# Substitutions in a nanobody against an SCP-2 family protein

The binder covered a largely helical patch on an SCP-2 family sterol carrier protein from Halomonas, where methionines and a phenylalanine lay beside polar side chains. The binder was a 120-residue nanobody, and both chains are numbered sequentially as shown. All structures and outcomes came from structure prediction, not measurement, and real binding may differ.

Target: MTPSTLDKLQTRFDAQAASGMDEVFQFHFSDANSHYLVVKDGSLAVEEGEHDAPSVTLKMSTDTLKGVMNGEINGMTAFMTGKLKATGNVMLATKLGSLFPVG

Starting nanobody: QVQLQESGGGLVQAGGSLRLSCAASGSSFRYLGTGWYRQAPGKQRELLASIDSRGPPEYADSVKDRFTISRDNAKNTVYLQINSLKPEDTAVYYCNSVYITARGNLEKYWGQGTQVTVSS

The two are predicted to dock like this:
């Protein structure tokens, strides 16, 4: 089941912040099917499943994703407490705030 | 490699205050933030307060009225001011700082801890 938080990603997406990017953000959820974001040349695609070569992989629950995207959970705190794990090009994960600004 | 050293603990009467310090040394790529934790005997380690380079500090509900986290960037030191201490605050207090390494990995570094003992 696609979380409603992922629907909000499409709405929040800042195409200008994504200009020149060609990256894949893989999400592994503890309580939902995996999804990945393809961010390319100012465009966003949200797909269910596993990408063959993600740029960064993020592991968390859907509640953690919702909290982080709504600004209710600091992403650093989520990492510190083990609610969020990141592998690959982790610097890309720090760009998620600019790609999906809290409105 | 980053090394963290806590200091400022000790024995204090109930109602008293201490200022704990977490001083960082060594080299790393990029500092992201610090959390202060405590662990009482037989209990799990709990996060009390956190601060990162951009947002406001965050606190656990149990301590938000009594504890204040702050950072001195020039000294690479994070402080935890702990006021109105109670015997149940007795624990070893740890800091944990997070960095992004040159290879792009998130790394957590822990200090060795500083004992806080609150007598009634």
């Amino acid at each position: 089941m696609t979380p409603s938080t992922l629907d909000k990603l499409q709405t929040r997406f800042d195409a200008q912040a994504a200009s020149g990017m060609d990256e894949v953000f893989q999400f592994h959820f503890s309580d939902a099917n995996s999804h990945y974001l393809v961010v390319k040349d100012g465009s966003l695609a949200v797909e269910e499943g596993e990408h063959d070569a993600p740029s960064v992989t993020l592991k968390m629950s859907t509640d953690t994703l919702k909290g982080v995207m709504n600004g209710e959970i600091n992403g650093m705190t989520a990492f510190m407490t083990g609610k969020l794990k990141a592998t690959g090009n982790v610097m890309l994960a720090t760009k998620l705030g600019s790609l999906f600004p809290v409105g | 490699q980053v090394q963290l050293q806590e200091s400022g603990g000790g024995l204090v009467q109930a109602g008293g205050s201490l200022r704990l310090s977490c001083a960082a040394s060594g080299s790393s790529f990029r500092y992201l933030g610090t959390g202060w934790y405590r662990q009482a005997p037989g209990k799990q380690r709990e996060l009390l307060a956190s601060i990162d380079s951009r947002g406001p500090p965050e606190y656990a509900d149990s301590v938000k009225d009594r504890f204040t986290i702050s950072r001195d960037n020039a000294k690479n030191t994070v402080y935890l001011q702990i006021n109105s201490l109670k015997p149940e605050d007795t624990a070893v207090y740890y800091c944990n700082s997070v960095y992004i390494t040159a290879r792009g990995n998130l790394e957590k570094y822990w200090g060795q801890g500083t004992q806080v003992t609150v007598s009634s």

In the starting model, nanobody residues R30 and L32 of CDR1 lay against target M91 and M76. In CDR2, D52 hydrogen-bonded to target N74, and S50 and E58 to T77. CDR3 residues V98, I100, L106 and K108 together covered target M76, F79, M80, V90 and M91.

Every substitution was in the nanobody. Each trial was built on and compared with the best design so far, and its substitutions were kept only if it came out ahead.

## Trial 1

G33D, S50G and D52G greatly reduced predicted binding. The glycines removed the side chains that had hydrogen-bonded to target T77 and N74, while D33 put a charge near M76. The variant had no reliable pose, so its own contacts could not be read.

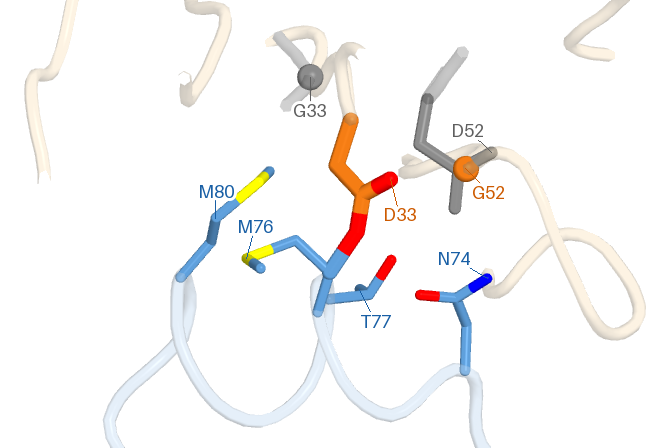
G33D and D52G near target N74, M76, T77 and M80, with old side chains gray, new ones orange and target residues blue. These views use one predicted model apiece and draw its polar contacts as dashes; the text follows the consensus of the predictions, so the two can differ.

## Trial 2

With R30S, G35K and D52N, computed binding went down sharply. R30 had rested on target M91, G35 had grazed M80, and D52 had bonded to N74. Placement was uncertain, but a charged lysine may have fitted poorly beside the nonpolar M80.

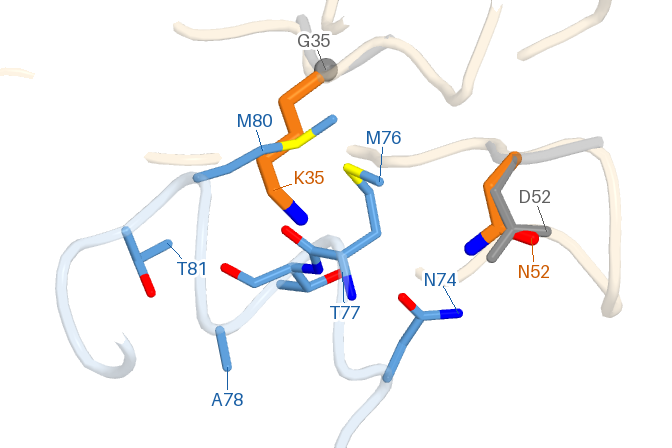
D52N and G35K near target N74, T77 and M80, with the variant laid onto the earlier pose.

## Trial 3

G35I, S50N, N96I and V98M came out behind in the prediction, without a dependable pose. G35 and N96 had been at the edge of target M80, V98 against M76, F79 and M80, and S50 bonded to T77. The added bulk may have crowded M80.

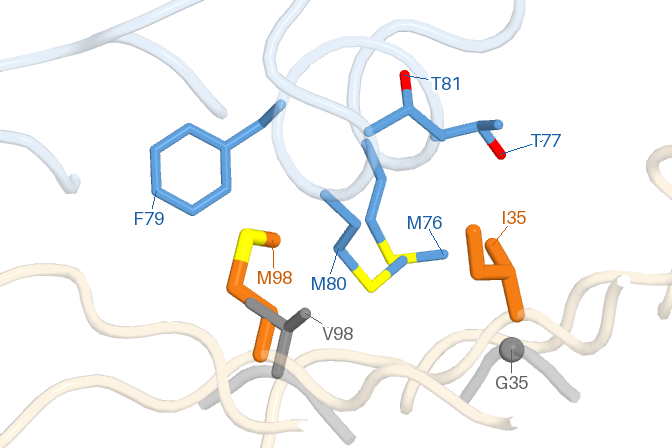
V98M and G35I near target M76, F79 and M80.

## Trial 4

The variant with L32R, G33Q, T34S and L106I was far inferior by the score, and its position was unresolved. L32 had contacted target M76 and L106 had contacted F79 and V90, while G33 and T34 had skimmed M76 and M80. Arginine and glutamine were plausibly too polar for that surface.

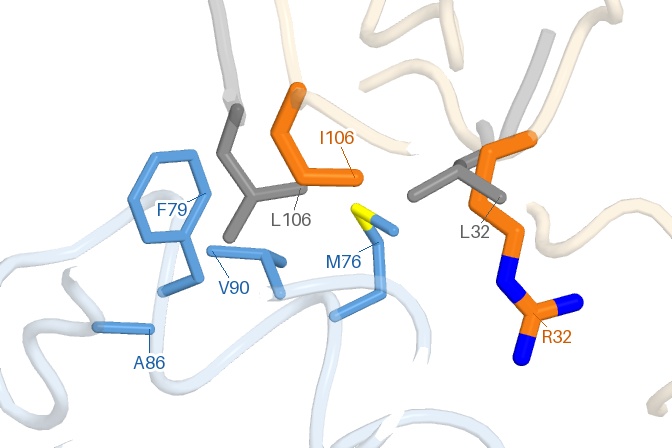
L106I and L32R near target M76, F79 and V90, with the variant laid onto the earlier pose.

## Trial 5

G33F and T34D reduced predicted binding. The original residues had only brushed target M76 and M80. No trustworthy pose emerged, though light contact need not have meant room for a ring or tolerance of a charge.

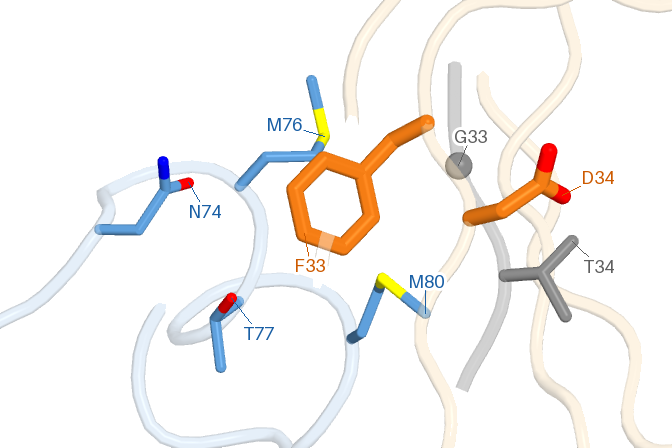
G33F and T34D near target M76 and M80.

## Trial 6

S50R, E58Q and L106W came out far behind in the prediction. They altered both hydrogen-bond partners of target T77 and enlarged the residue on F79 and V90. The model could not settle on a placement, leaving lost bonds and crowding as possible causes.

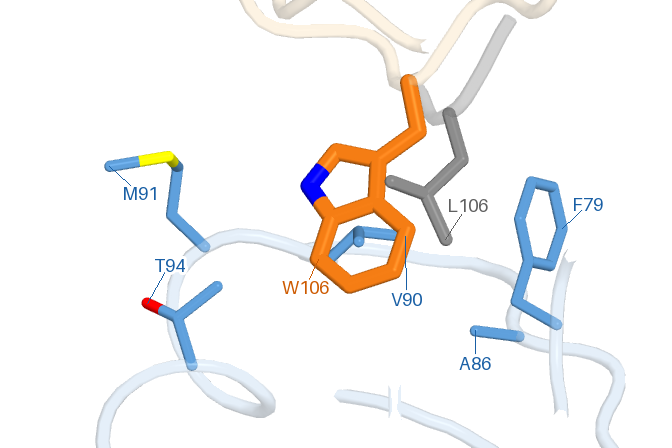
L106W near target F79, A86 and V90, with the variant laid onto the earlier pose.

## Trial 7

After L32N, T34V, N105W and L106I, computed binding fell steeply and the pose was unreliable. Asparagine replaced a leucine on target M76, perhaps sacrificing nonpolar contact, and isoleucine reshaped the side chain on F79 and V90. T34 had been marginal, and N105 had made no consistent contact.

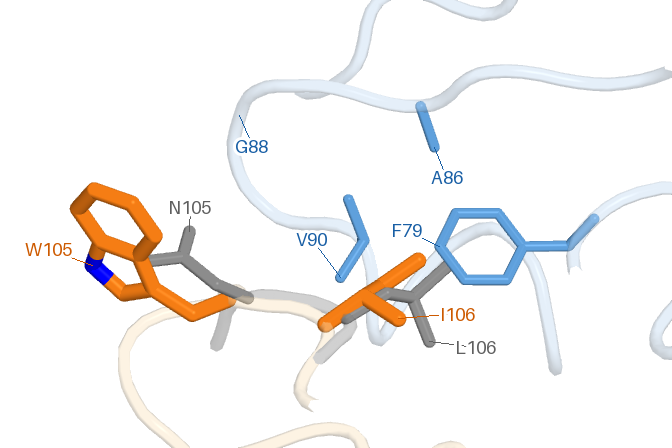
L106I and N105W near target F79, G88 and V90.

## Trial 8

G35Y, S50F, E58I and K108S greatly reduced predicted binding. Neither F50 nor I58 had a side chain able to hydrogen-bond to target T77. Y35 added bulk near M80, and S108 shortened the residue that had lain on F79. Without a credible pose, these effects remained conjecture.

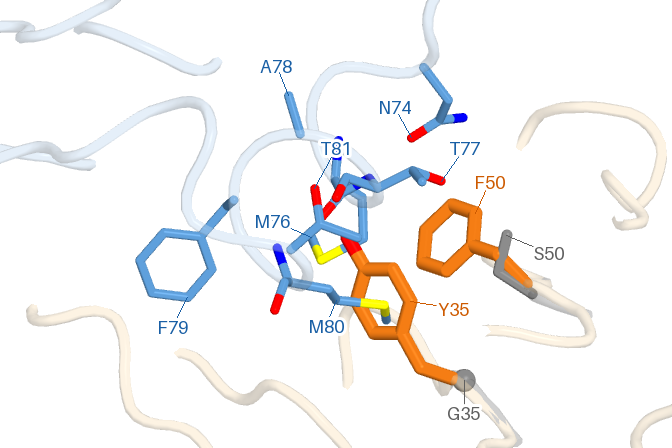
G35Y and S50F near target T77 and M80, with the variant laid onto the earlier pose.

## Trial 9

L32A, L106Y and K108R were inferior by the score. Alanine offered target M76 less surface than leucine had, and the other substitutions enlarged residues resting on F79. The new arrangement was too uncertain to show which mattered.

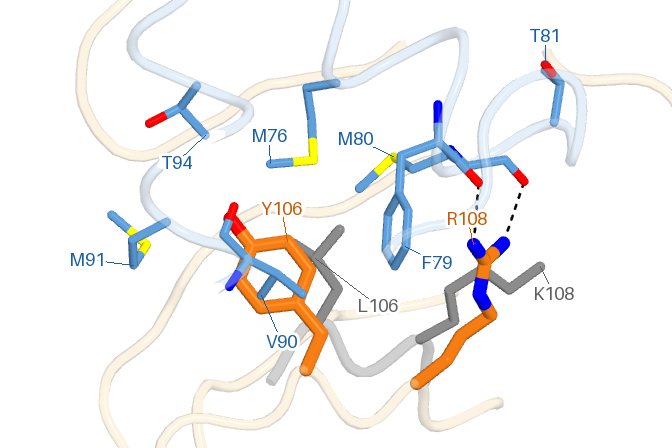
L106Y and K108R near target F79 and V90.

## Trial 10

Computed binding went far down with T34M, S50H, D52N and L106W, and no firm pose was found. The partners of target T77 and N74 changed, while larger side chains faced M80, F79 and V90. Histidine can hydrogen-bond, but may not have fitted where the small serine had.

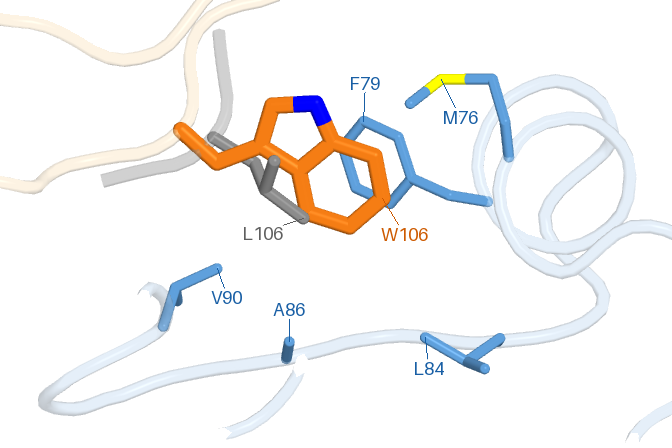
L106W near target F79, A86 and V90, with the variant laid onto the earlier pose.

## Trial 11

L32F, T34I, E58Y and V98L came out behind in the prediction. The residues facing target M76, F79 and M80 grew, and tyrosine replaced the carboxylate bonded to T77. The pose was doubtful, and no single substitution could be blamed.

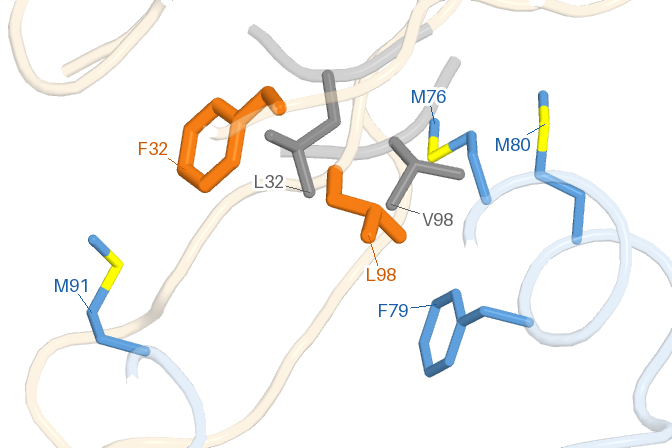
V98L and L32F near target M76, F79 and M80.

## Trial 12

G35L and E58Q reduced predicted binding and left the placement unclear. Leucine may have crowded target M80, which glycine had only grazed, or the neutral amide may have been a poorer partner for T77 than the carboxylate.

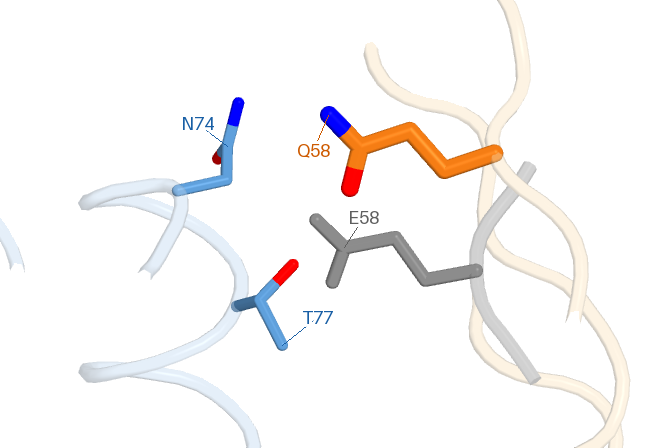
E58Q near target N74 and T77.

## Trial 13

F29W, E58S, N105S and L106R were far inferior by the score, with no convincing pose. F29 and N105 had lacked stable contacts. Serine may have been too short to reach target T77, and arginine brought charge to the nonpolar F79 and V90.

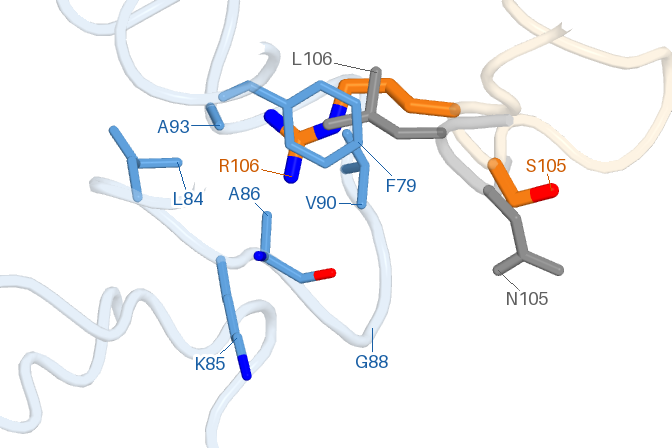
L106R and N105S near target F79, G88 and V90, with the variant laid onto the earlier pose.

## Trial 14

R30T and P56K improved predicted binding and were carried forward. R30 had rested on target M91, whereas T30 made no lasting contact. K56 lightly touched G71, where proline had made no regular contact. These small changes did not explain the gain.

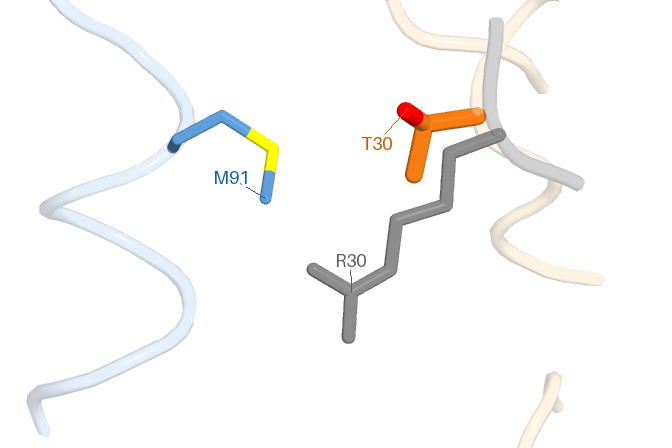
R30T near target M91.

## Trial 15

With L32F, E58D and L106P, computed binding went up, and this became the best design so far. L32 had by then only grazed target M76, but F32 lay against M76, F79, V90, M91 and T94, suggesting that the ring filled a hydrophobic hollow. D58 kept the hydrogen bond to T77 and added contact with N74. P106 retained leucine's contacts with F79 and V90.

Elsewhere, nanobody L47 gained target T81, and D52 traded its bond to N74 for contact with M76. Y37 lost its packing against M80, and V98 lost M76. L32F had also been in trial 11, so any benefit apparently depended on the accompanying substitutions.

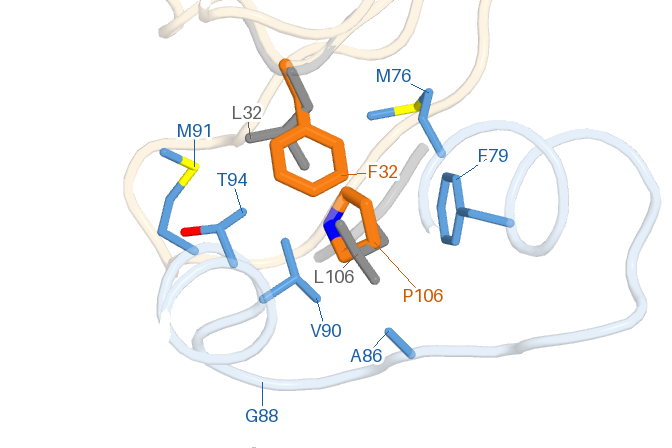
L32F and L106P near target M76, F79, V90 and M91, with the old binder laid onto the new pose.

## Trial 16

I51P, P57S, D58E and N105R came out far behind in the prediction, with no secure pose. D58 had engaged target N74 and T77, while I51, P57 and N105 had brushed M76, N74 and G88, respectively. Glutamate had bonded to T77 in earlier designs, so backbone distortion from moving a proline was another plausible cause.

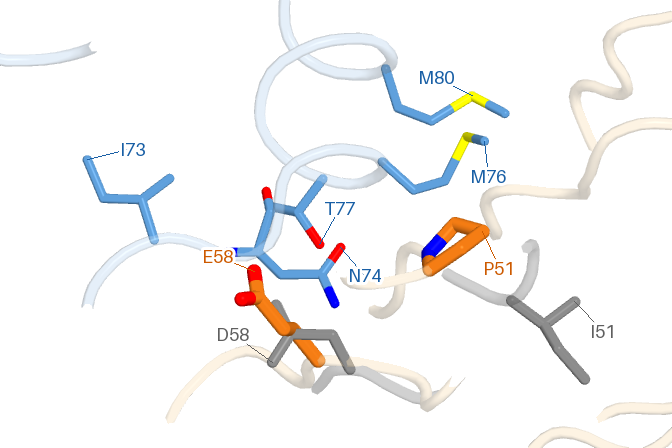
D58E and I51P near target N74, M76 and T77, with the variant laid onto the earlier pose.

## Trial 17

I100H, A102K, N105G and K108H were superior by the score and were kept. I100 had contacted target V90, whereas H100 spanned N89, V90 and M91, where a polar ring may have suited the mixed surface. H108 stayed on F79 but lost lysine's hydrogen bond to its backbone. G105 still skimmed G88, and K102, like alanine, made no consistent contact. Nanobody T30 also gained target M91 and P106 gained A86, but no substitution's share was isolated.

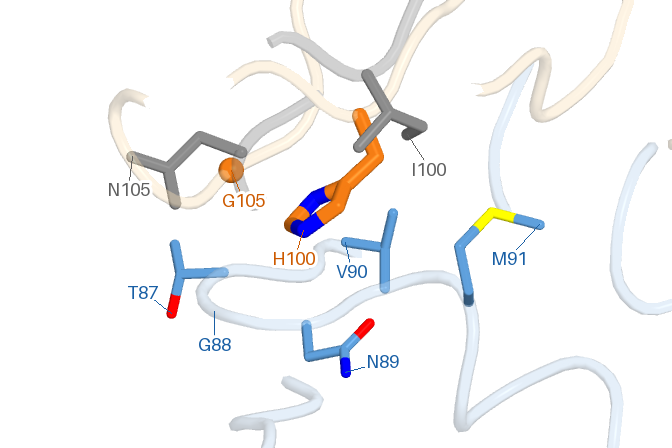
I100H and N105G near target G88, N89, V90 and M91.

## Trial 18

Y31F, Y99F, H100V and H108R left predicted binding essentially unchanged and were not kept. V100 held target M91 but lost N89 and V90, and nanobody F32 lost T94. R108 stayed on F79 and added a hydrogen bond to its backbone, perhaps offsetting those losses. Position 31 still grazed M91, and position 99 still had no regular contact.

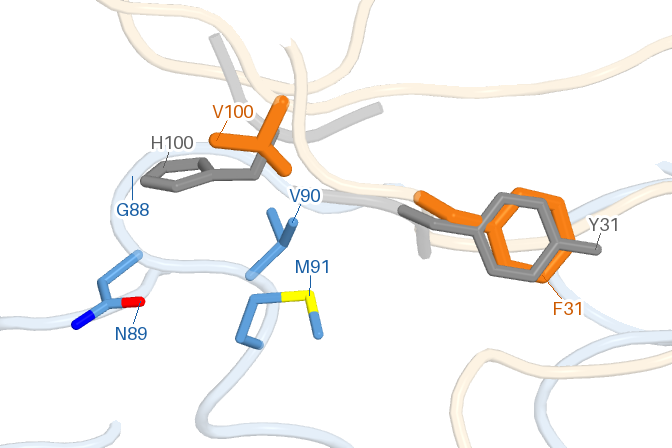
H100V and Y31F near target N89, V90 and M91.

## The final design

The best design overall came from trial 17. It carried R30T, L32F, P56K, E58D, I100H, A102K, N105G, L106P and K108H, and its predicted binding was greatly improved over the start, with a confidently modelled interface.

Final nanobody: QVQLQESGGGLVQAGGSLRLSCAASGSSFTYFGTGWYRQAPGKQRELLASIDSRGKPDYADSVKDRFTISRDNAKNTVYLQINSLKPEDTAVYYCNSVYHTKRGGPEHYWGQGTQVTVSS

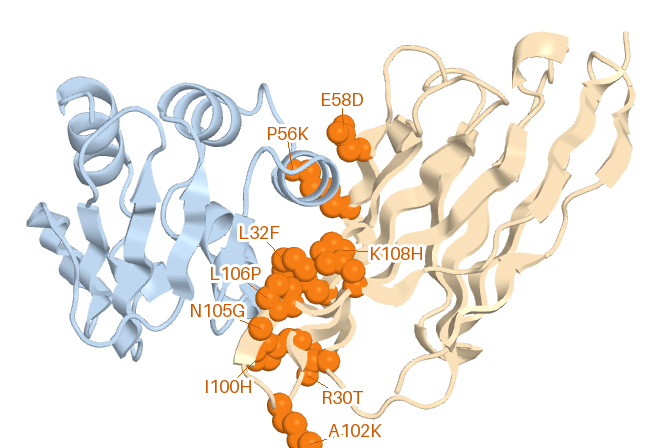
The final complex, with the target pale blue, the binder pale orange and side chains that differ from the start as orange spheres.

## What this target wants

The predictions favored covering target M76, F79, M80, V90 and M91 with closely fitting, mostly nonpolar side chains. In the final nanobody, these were an aromatic F32 across the middle, a compact V98 on F79 and M80, and P106 on F79, A86 and V90. Framework L47 covered T77, M80 and T81. Positions 100 and 108 seemed more tolerant, with histidine at each.

The polar rim was met by a small hydroxyl at nanobody position 50 and a carboxylate at 58, both hydrogen-bonded to target T77, while D52 lay against M76. Nanobody Y37 bonded to the backbone of target M80, and the backbone of nanobody G104 to that of target G88.

The predictions disfavored variants that enlarged G33 or G35, replaced T34, S50, D52 or V98, removed the carboxylate at 58, made position 32 small or polar, or put a large aromatic or arginine at 106. Every trial combined substitutions, so these preferences were inferred from groups rather than established for single residues.